# DUF4116 domain minibinder: substitution notes

The target is a DUF4116 domain-containing protein from Clostridioides, and the binder is a three-helix minibinder of 63 residues. Everything on this page, structures and outcomes alike, is a computed prediction that no experiment has checked.

Target sequence: MKYIKDQTEEMCLESIKQNPFTIYYVNEQLDEICREALRQNKNTIEYIKDKEKYLEEFDIKYLKKQGKVREVIAIKENEEWLFTVGCQFKMTKEKFIYRIHTDNGGFNLSLGINVHRKVYLNFLEQFD

Starting design: NEYDFSEEEREVLKEIAKAALENGDDYFDYAIPKFAKKFGKKSISQMLSAHKLAKEYIKELKQ

Folding the sequences together gives this model.
């Protein structure tokens, strides 16, 4: 999808240095452009198409989307792991566990939710 | 003026700024791309301006 017409690498890098979340509007997310966005703010990973390339380097933990299981991005800030799922930005582990057990924030408690819950809880075992 | 956004587009930015007050200072920059379909065709420089304009709206809301 082309949002922004006629971009040079230099223009993209300059925009990202001013605000790293402008990575979303970059049509061709070249490696140096992605790395610059991530160096400024790891949460820009949300908008990077080839995010798996950068996870280990930037110490980002990632639960890949699996059917009805939503992707989860975990980033450590100020010695605390914070979890992002769509519009649920930077949840604490405790808040994420709460939402897994309720329908608040878009988690469904219908039949099959126990399977979804187990996948999320297993992912969370790696965090203190 | 220096921001090329319609009244409707500005209202989107104001609503996101209002949500940012409840969700933390960096929420707005994270959130604007989630609403990108509500903006007409824009260059990357114009969308950078959206992020700057949102910061102005946040300041207004904090007064």
């Amino acid at each position: 999808m082309k949002y922004i017409k006629d971009q040079t690498e230099e223009m993209c890098l300059e925009s990202i240095k001013q605000n790293p979340f402008t990575i979303y509007y970059v049509n061709e997310q070249l490696d140096e452009i992605c790395r610059e966005a991530l160096r400024q703010n790891k949460n820009t990973i949300e908008y990077i198409k080839d995010k798996e390339k950068y996870l280990e380097e930037f110490d980002i933990k990632y639960l890949k989307k699996q059917g009805k299981v939503r992707e989860v991005i975990a980033i450590k800030e100020n010695e605390e792991w914070l979890f992002t799922v769509g519009c649920q930005f930077k949840m604490t582990k405790e808040k994420f566990i709460y939402r897994i057990h309720t329908d608040n924030g878009g988690f469904n408690l219908s039949l099959g939710i126990n399977v979804h819950r187990k996948v999320y809880l297993n992912f969370l075992e790696q965090f203190d | 003026n220096e921001y090329d956004f319609s009244e409707e587009e500005r209202e989107v930015l104001k609503e996101i700024a209002k949500a940012a007050l409840e969700n933390g200072d960096d929420y707005f920059d994270y959130a604007i791309p989630k609403f990108a379909k509500k903006f007409g065709k824009k260059s990357i420089s114009q969308m950078l301006s959206a992020h700057k304009l949102a910061k102005e709206y946040i300041k207004e809301l904090k007064q």

In the starting model, the binder's helices 2 and 3 face the target, while helix 1 lies away from it. At one end of helix 2, Asp26 forms a salt bridge with the target's Lys90, and Tyr27 lies against the target's Phe89. Asp29 hydrogen-bonds to target Asn19. Tyr30 sits among target residues Phe21, Glu46, Tyr47, Thr84 and Phe89, and its side chain hydrogen-bonds to the backbone of Gly86. Further along, Pro33 touches target Tyr24 and Tyr47, and Lys34 pairs with target Glu46. On helix 3, Ile44, Met47 and Leu48 cover the target's helical stretch from Ser15 to Tyr25, and His51 reaches Asn19 and Tyr25. This design is the first baseline.

Candidate 1. Once the Arg10→Gln variant is considered, binding of the binder to the target is expected to decrease sharply relative to the baseline, which stays in place. Residue 10 is on helix 1 and has no steady target contact as either Arg or Gln. The visible losses are on helix 3, where Ile44 gives up target Ser15 and Leu48 gives up Gln18 and Thr22. The contacts do not show how a change at residue 10 leads to this.

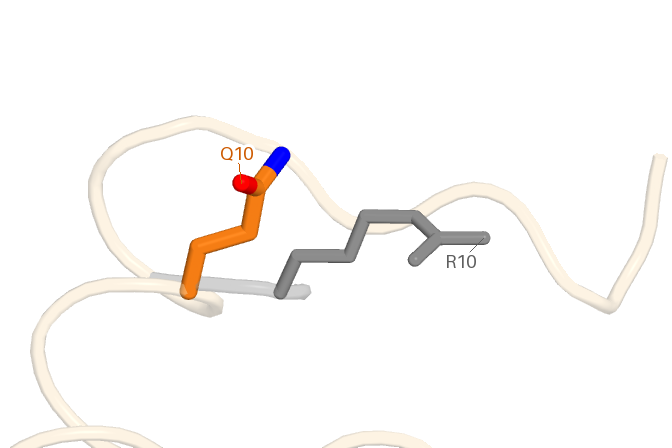
Close-up of Arg10→Gln, with the old side chain in gray and the new one in orange; target residues would be blue, but none is close enough to be drawn. Dashes in these pictures mark polar contacts in a single prediction; the discussion ignores those that don't recur across predictions.

Candidate 2. With Asp29→Gln and Tyr30→Met together, the binder may well bind the target far less avidly, by prediction, and the baseline is kept. Both residues are on helix 2. Asp29 hydrogen-bonds to target Asn19, and Tyr30 fills the space between target Phe21, Tyr47 and Phe89. The model finds no reliable placement for the variant, so its new contacts cannot be read. Met has neither the ring nor the hydroxyl of Tyr, which may matter here, but this pair does not separate the two substitutions.

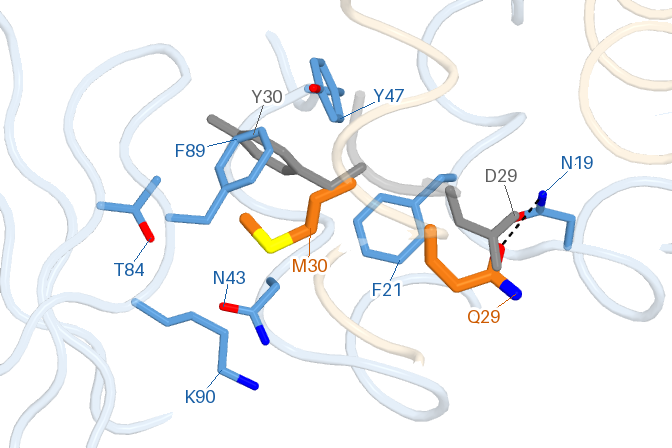
Close-up of Asp29→Gln and Tyr30→Met, with target residues Asn19, Phe21, Tyr47 and Phe89 among those drawn.

Candidate 3. The entry for Lys37→Tyr with Phe39→Ala lists its predicted effect on binding as favorable, and this double variant becomes the new baseline. Lys37, late in helix 2, offers only a backbone hydrogen bond to target Tyr3. Tyr37 instead lies against target Tyr24 and Tyr25, with a backbone hydrogen bond to Tyr25. Residue 39 has no steady contact before or after. The whole binder also shifts, and Tyr30 gains a hydrogen bond to target Glu46. An aromatic residue plausibly suits the two target tyrosines, but the share owed to each substitution is unknown.

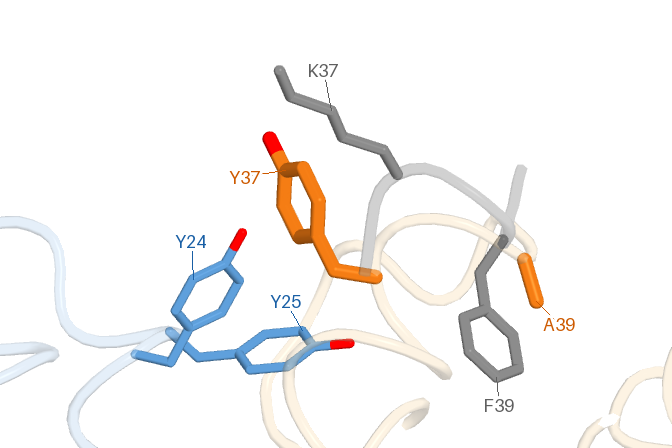
Close-up of Lys37→Tyr and Phe39→Ala beside target Tyr24 and Tyr25, with the old binder laid onto the new pose.

Candidate 4. What Asp26→Gln does to binding, as modelled, is weaken it greatly, so the baseline stands. Asp26 has a salt bridge with target Lys90, a hydrogen bond to target Asn41 and contact with Phe89, although it also sits near the like-charged Glu77. Gln26 still touches Phe89 and hydrogen-bonds to Lys90, but the bond to Asn41 is gone. The likely reason is charge: neutral Gln cannot form a salt bridge with Lys90.

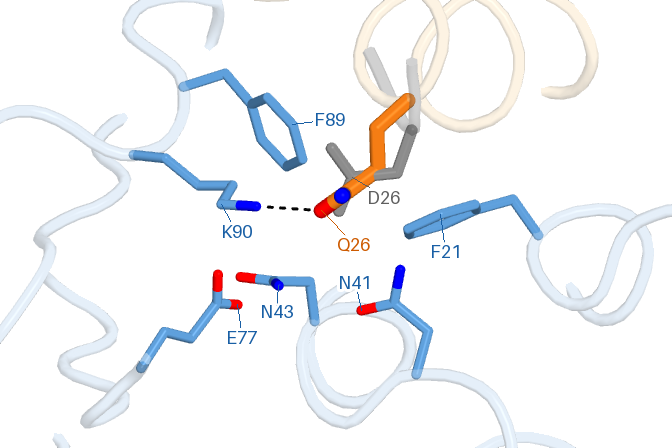
Close-up of Asp26→Gln, with target residues Asn41, Glu77, Phe89 and Lys90 among those drawn.

Candidate 5. The Tyr30→Ile variant's affinity probably sinks far below the baseline in the model, and the baseline is unchanged. Tyr30 is at the heart of helix 2's contact surface, against target Phe21, Glu46, Tyr47 and Phe89, with side-chain hydrogen bonds to Glu46 and to the backbone of Gly86. The variant has no dependable predicted placement. Ile is greasy but has no hydroxyl, so it cannot make those side-chain hydrogen bonds, which is one plausible cause.

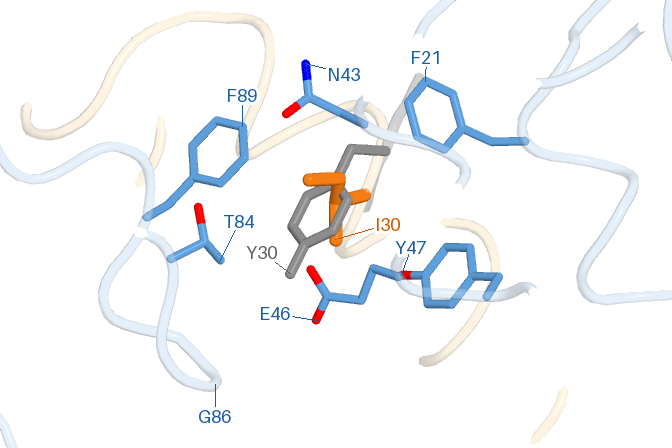
Close-up of Tyr30→Ile, with target residues Phe21, Glu46, Tyr47, Gly86 and Phe89 among those drawn.

Candidate 6. Once the Met47→Asp variant is considered, binding is predicted to decrease sharply relative to the baseline, which is retained. Met47 is on helix 3, where it rests on target Thr22 and Tyr25. With Asp there, the model no longer settles on a binding position. A short, charged side chain probably fits poorly where a long, nonpolar one was covering the target.

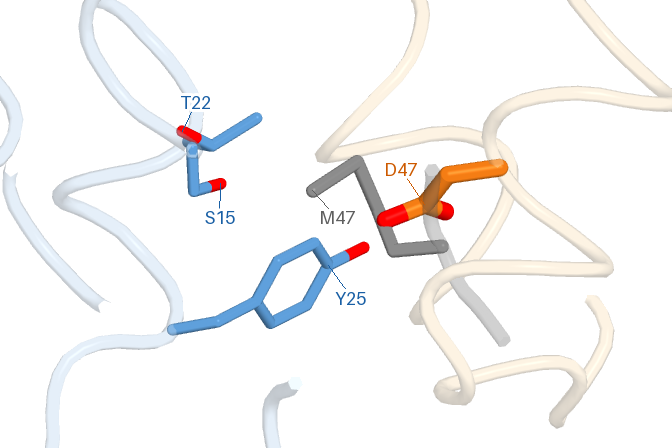
Close-up of Met47→Asp, with target residues Ser15, Thr22 and Tyr25 drawn.

Candidate 7. With Lys34→Tyr and Ala36→Leu, the binder may well bind the target much less avidly, according to the model, and the baseline remains. Lys34 on helix 2 lies along target Tyr24 and Tyr47, while nearby Ala36 only grazes Tyr25. The variant's position is too uncertain to show what replaces these contacts. Both new side chains are bulkier than the old or more rigid, so crowding is possible, but nothing here tells which one does the harm.

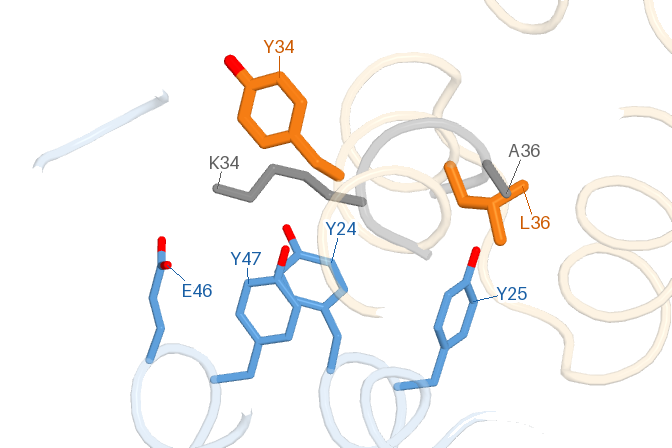
Close-up of Lys34→Tyr and Ala36→Leu, the variant laid onto the earlier design's pose, with target Tyr24, Tyr25, Glu46 and Tyr47 drawn.

Candidate 8. The entry for Asp29→Gln lists its predicted effect on binding as favorable, and the variant becomes the new baseline. This is one of the two substitutions in candidate 2, now alone and on a later baseline. Asp29 and Gln29 make the same contacts: a backbone hydrogen bond to target Asn19, and packing against Asn19 and Phe21. Pro33 also regains target Tyr24. The contacts at residue 29 do not explain the gain, though the result shows that Gln is acceptable there without a negative charge.

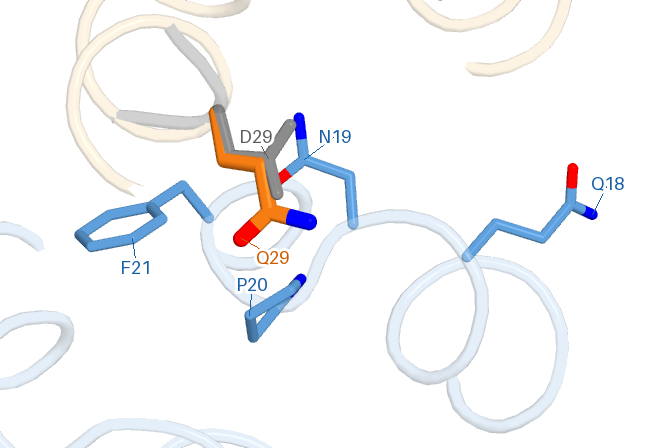
Close-up of Asp29→Gln, with target residues Gln18, Asn19, Pro20 and Phe21 drawn.

Candidate 9. What Tyr27→Val does to predicted binding is weaken it severely, and the baseline carries on. Tyr27, near the start of helix 2, rests its ring on target Phe89, whereas Val27 reaches nothing steadily. Lys34 also loses target Tyr24, and Ile44 loses Tyr25, while Pro33 gains a backbone hydrogen bond to Tyr25. The simplest inference is that Val is too small to replace an aromatic ring against Phe89.

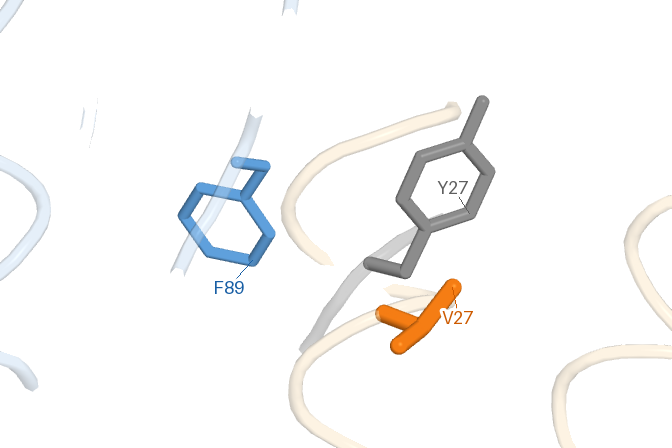
Close-up of Tyr27→Val beside target Phe89.

Candidate 10. The Tyr37→Lys variant's affinity probably stays about level with the baseline, by prediction, so the baseline is not replaced. This restores the original residue at 37 while keeping Ala39. Lys37 still touches target Tyr24 but loses Tyr25 and the backbone hydrogen bond to it. Elsewhere, Gln29 gains target Pro20 and a hydrogen bond to Asn41, while Tyr30 gives up its backbone hydrogen bond to Tyr47. These exchanges may offset one another. Tyr37 is therefore not clearly the source of candidate 3's gain.

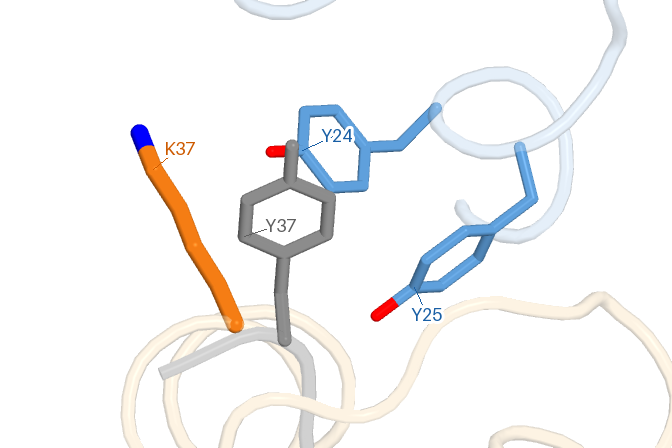
Close-up of Tyr37→Lys beside target Tyr24 and Tyr25, with the old binder laid onto the new pose.

Candidate 11. Once the Tyr37→Phe variant is considered, binding is expected to decrease sharply relative to the baseline, which holds. Phe37 keeps target Tyr24 but loses Tyr25 and the backbone hydrogen bond, just as Lys37 does, so those losses alone cannot explain the drop. Unlike Tyr and Lys, Phe has no polar end, which may be what counts. Tyr30 also loses target Tyr47 in this model, and Pro33 loses Tyr24.

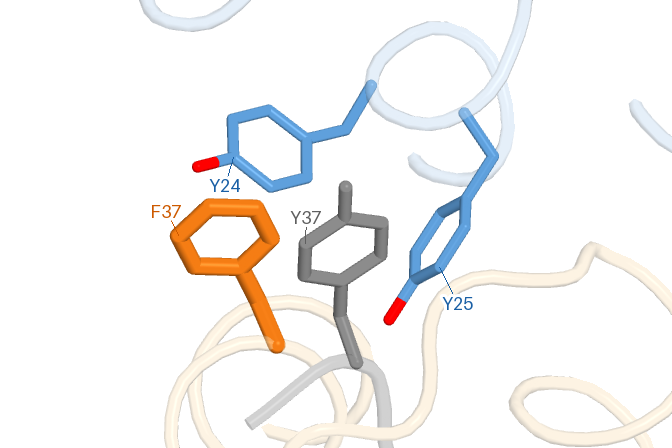
Close-up of Tyr37→Phe beside target Tyr24 and Tyr25.

Candidate 12. With Pro33→Phe, the binder may well bind the target more avidly, as computed, and the variant becomes the new baseline. Residue 33 is in the middle of helix 2. Pro33 touches target Phe21, Tyr24 and Tyr25, and Phe33 keeps all three while adding Tyr47. Gln29 gains target Pro20 and a hydrogen bond to Asn41, and Lys34 gains one to Tyr47, although Tyr30 lets go of Tyr47. A large aromatic side chain plausibly suits this aromatic patch better than the smaller Pro.

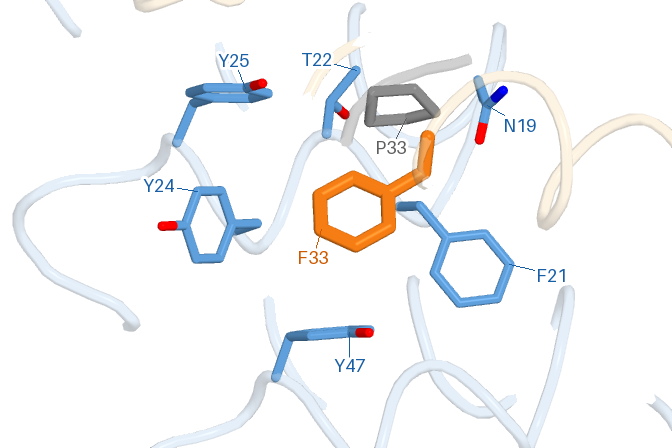
Close-up of Pro33→Phe, with target residues Phe21, Tyr24, Tyr25 and Tyr47 among those drawn.

Candidate 13. The entry for Leu48→Tyr lists its predicted effect on binding as strongly unfavorable, and the baseline is kept. Leu48 on helix 3 nestles against target Ser15, Gln18 and Thr22. Tyr48 gains a side-chain hydrogen bond to the backbone of Ser15 but loses Thr22. Nearby, Met47 loses target Phe21 and Tyr25, and His51 loses its hydrogen bond to Asn19. The bulkier Tyr probably disturbs its neighbors more than its new bond repays.

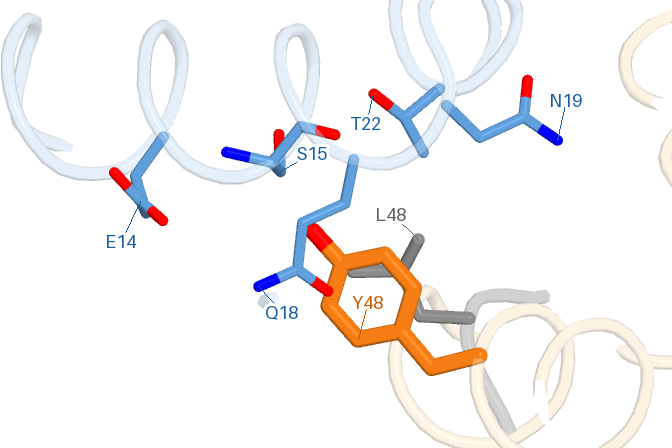
Close-up of Leu48→Tyr, with target residues Ser15, Gln18, Asn19 and Thr22 among those drawn.

Candidate 14. What Lys41→Leu does to binding, in the model, is leave it about as is, and the baseline stays. Residue 41 is in the loop between helices 2 and 3, and its contact is a backbone hydrogen bond to target Tyr25. Leu41 makes the same bond, which fits a position where the side chain matters little. Asp26 gains a backbone hydrogen bond to target Asn41, and Phe33 loses Tyr25.

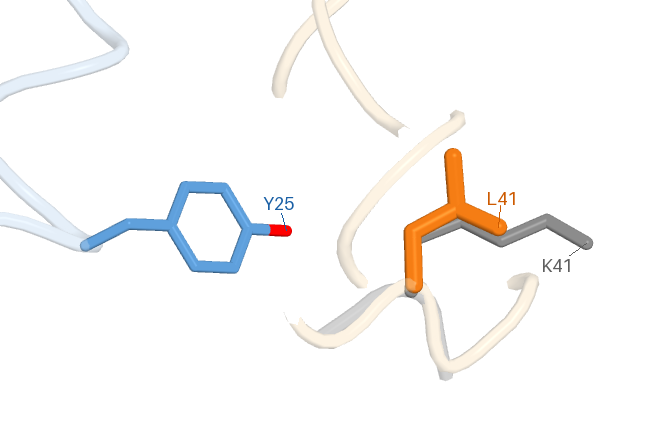
Close-up of Lys41→Leu beside target Tyr25.

Candidate 15. The affinity of the variant with Tyr27→Ile and Ile44→His probably sinks far below the baseline, by prediction, and the baseline is untouched. Tyr27 covers target Phe89 from helix 2, while Ile44, at the start of helix 3, covers Ser15 and Thr22. The model gives no trustworthy position for the variant. Losing the ring at 27 is a likely contributor, given candidate 9, but the polar His at 44 is not tested separately.

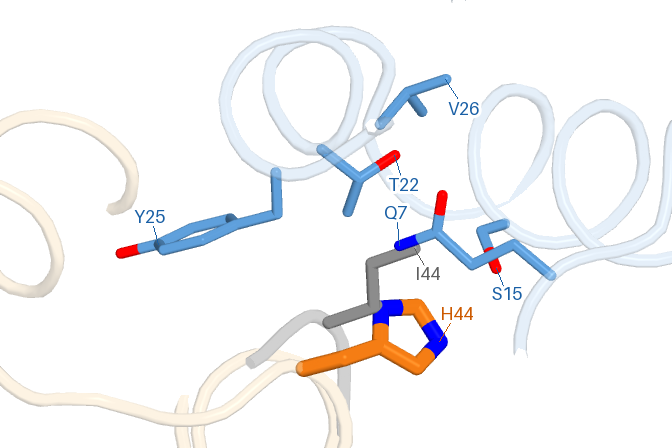
Close-up of Ile44→His, the variant laid onto the earlier design's pose, with target residues Ser15, Thr22 and Tyr25 among those drawn.

Candidate 16. Once the Met47→Leu variant is considered, predicted binding should stay about level with the baseline, which is not replaced. Met47 now spans target Asn19, Phe21, Thr22 and Tyr25. Leu47 keeps Thr22 and Tyr25 but gives up the other two, while Asp26 gains a backbone hydrogen bond to Asn41. Both side chains are nonpolar, which is probably why this swap is tolerated and Asp is not.

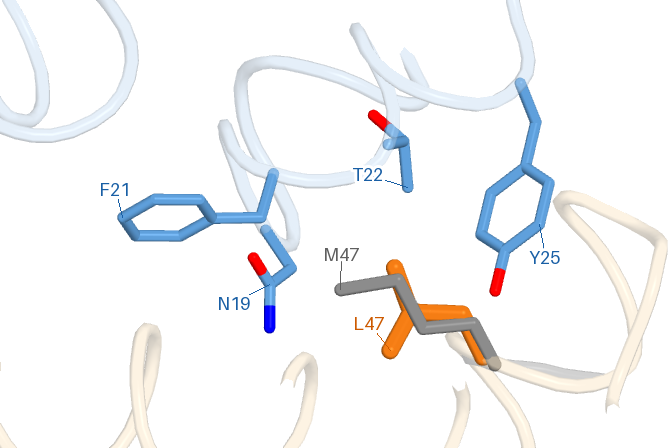
Close-up of Met47→Leu, with target residues Asn19, Phe21, Thr22 and Tyr25 drawn.

Candidate 17. With His51→Asn and Ile58→Leu, the binder may well bind the target about as before, the model suggests, and the baseline continues. His51 on helix 3 hydrogen-bonds to target Asn19. Asn51 does too, and adds a side-chain hydrogen bond to the backbone of Gln18. Residue 58 has no steady contact either way. Ile44 trades target Ser15 and Thr22 for Gln7. Both His and Asn are polar, which likely preserves the link to Asn19.

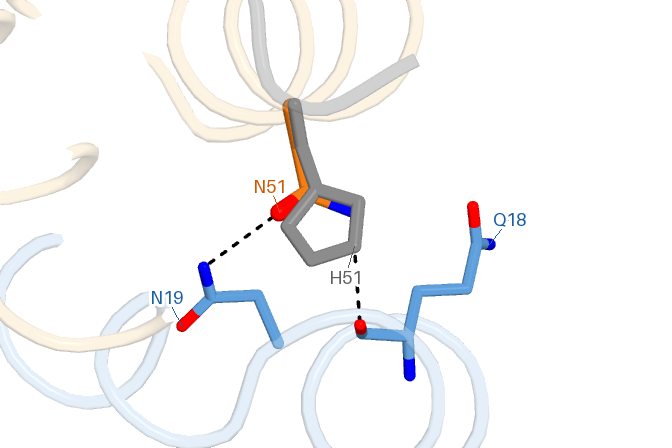
Close-up of His51→Asn beside target Gln18 and Asn19.

Candidate 18. The entry for Gln29→Asn with Ser43→Asp lists its predicted effect on binding as unfavorable, and the baseline remains. Asn29 keeps the backbone hydrogen bond to target Asn19 and the packing on Asn19, Pro20 and Phe21, but loses the hydrogen bond to Asn41. Residue 43, in the loop, merely skims Tyr25 in both forms. Tyr27 also loses Phe89. Asn is shorter than Gln, which may explain the lost bond, but the added charge at 43 could also contribute.

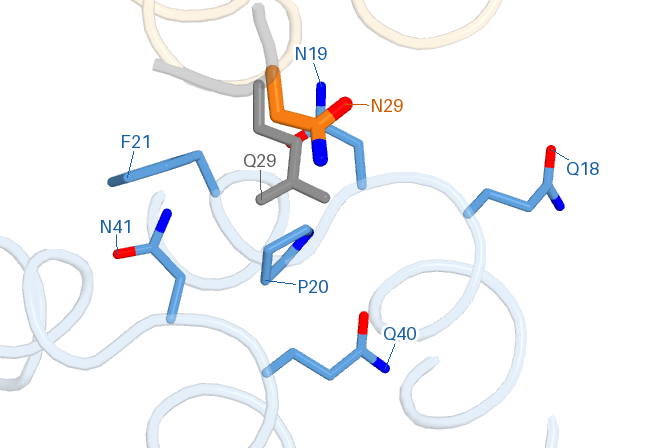
Close-up of Gln29→Asn, with target residues Asn19, Pro20, Phe21 and Asn41 among those drawn.

Candidate 19. What Ile44→Val does to modelled binding is leave it about as is, so the baseline does not change. Val44 keeps target Thr22 and exchanges Ser15 for Tyr25. Asp26 gains a backbone hydrogen bond to Asn41, while Phe33 loses Tyr25. The two side chains are similar in size and both nonpolar, which plausibly accounts for the small effect.

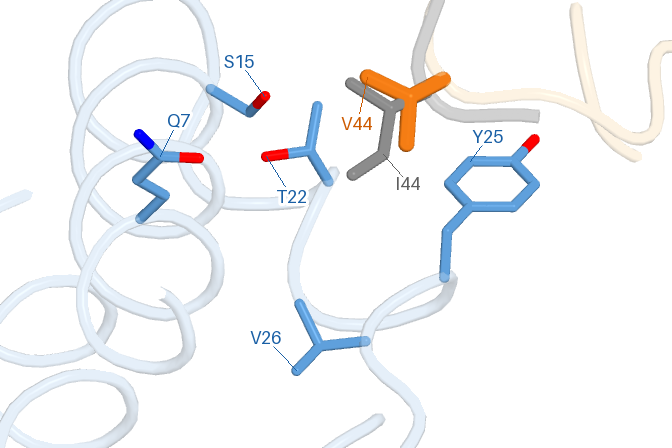
Close-up of Ile44→Val, with target residues Ser15, Thr22 and Tyr25 among those drawn.

The overall best is candidate 12, which carries Asp29→Gln, Pro33→Phe, Lys37→Tyr and Phe39→Ala. Its binding is predicted to be far stronger than that of the starting design.

Final design: NEYDFSEEEREVLKEIAKAALENGDDYFQYAIFKFAYKAGKKSISQMLSAHKLAKEYIKELKQ

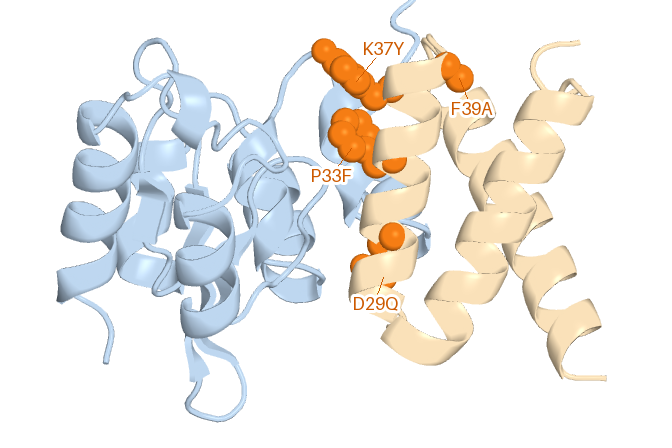
The whole final complex, with the target in pale blue, the binder in pale orange, and the side chains that differ from the start as orange spheres.

What this target wants from a binder, as far as the predictions go, is an aromatic and partly polar helix 2 beside a mostly nonpolar helix 3. On helix 2, they favor an acid at 26 to pair with target Lys90, and Tyr at 27 against Phe89. They also favor Tyr at 30, where a ring meets Phe21 and Phe89 and a hydroxyl can hydrogen-bond; Ile fails there, and so does Met in a pair. Gln suits 29, and Phe suits 33 among the target's aromatic residues. Position 37 accepts Tyr or Lys but not Phe.

On helix 3, the predictions favor nonpolar side chains of moderate size: Ile or Val at 44, Met or Leu at 47, and Leu at 48. A polar residue at 51, His or Asn, keeps the link to target Asn19. The side chain at 41 seems free to vary.

The changes to avoid are a charge at 47, a bulky Tyr at 48 and small aliphatic residues at 27. Caution also applies to Lys34→Tyr with Ala36→Leu, and to Gln29→Asn with Ser43→Asp, since neither pair has been separated. Arg10 is best left alone even though it does not touch the target, for reasons the contacts do not reveal.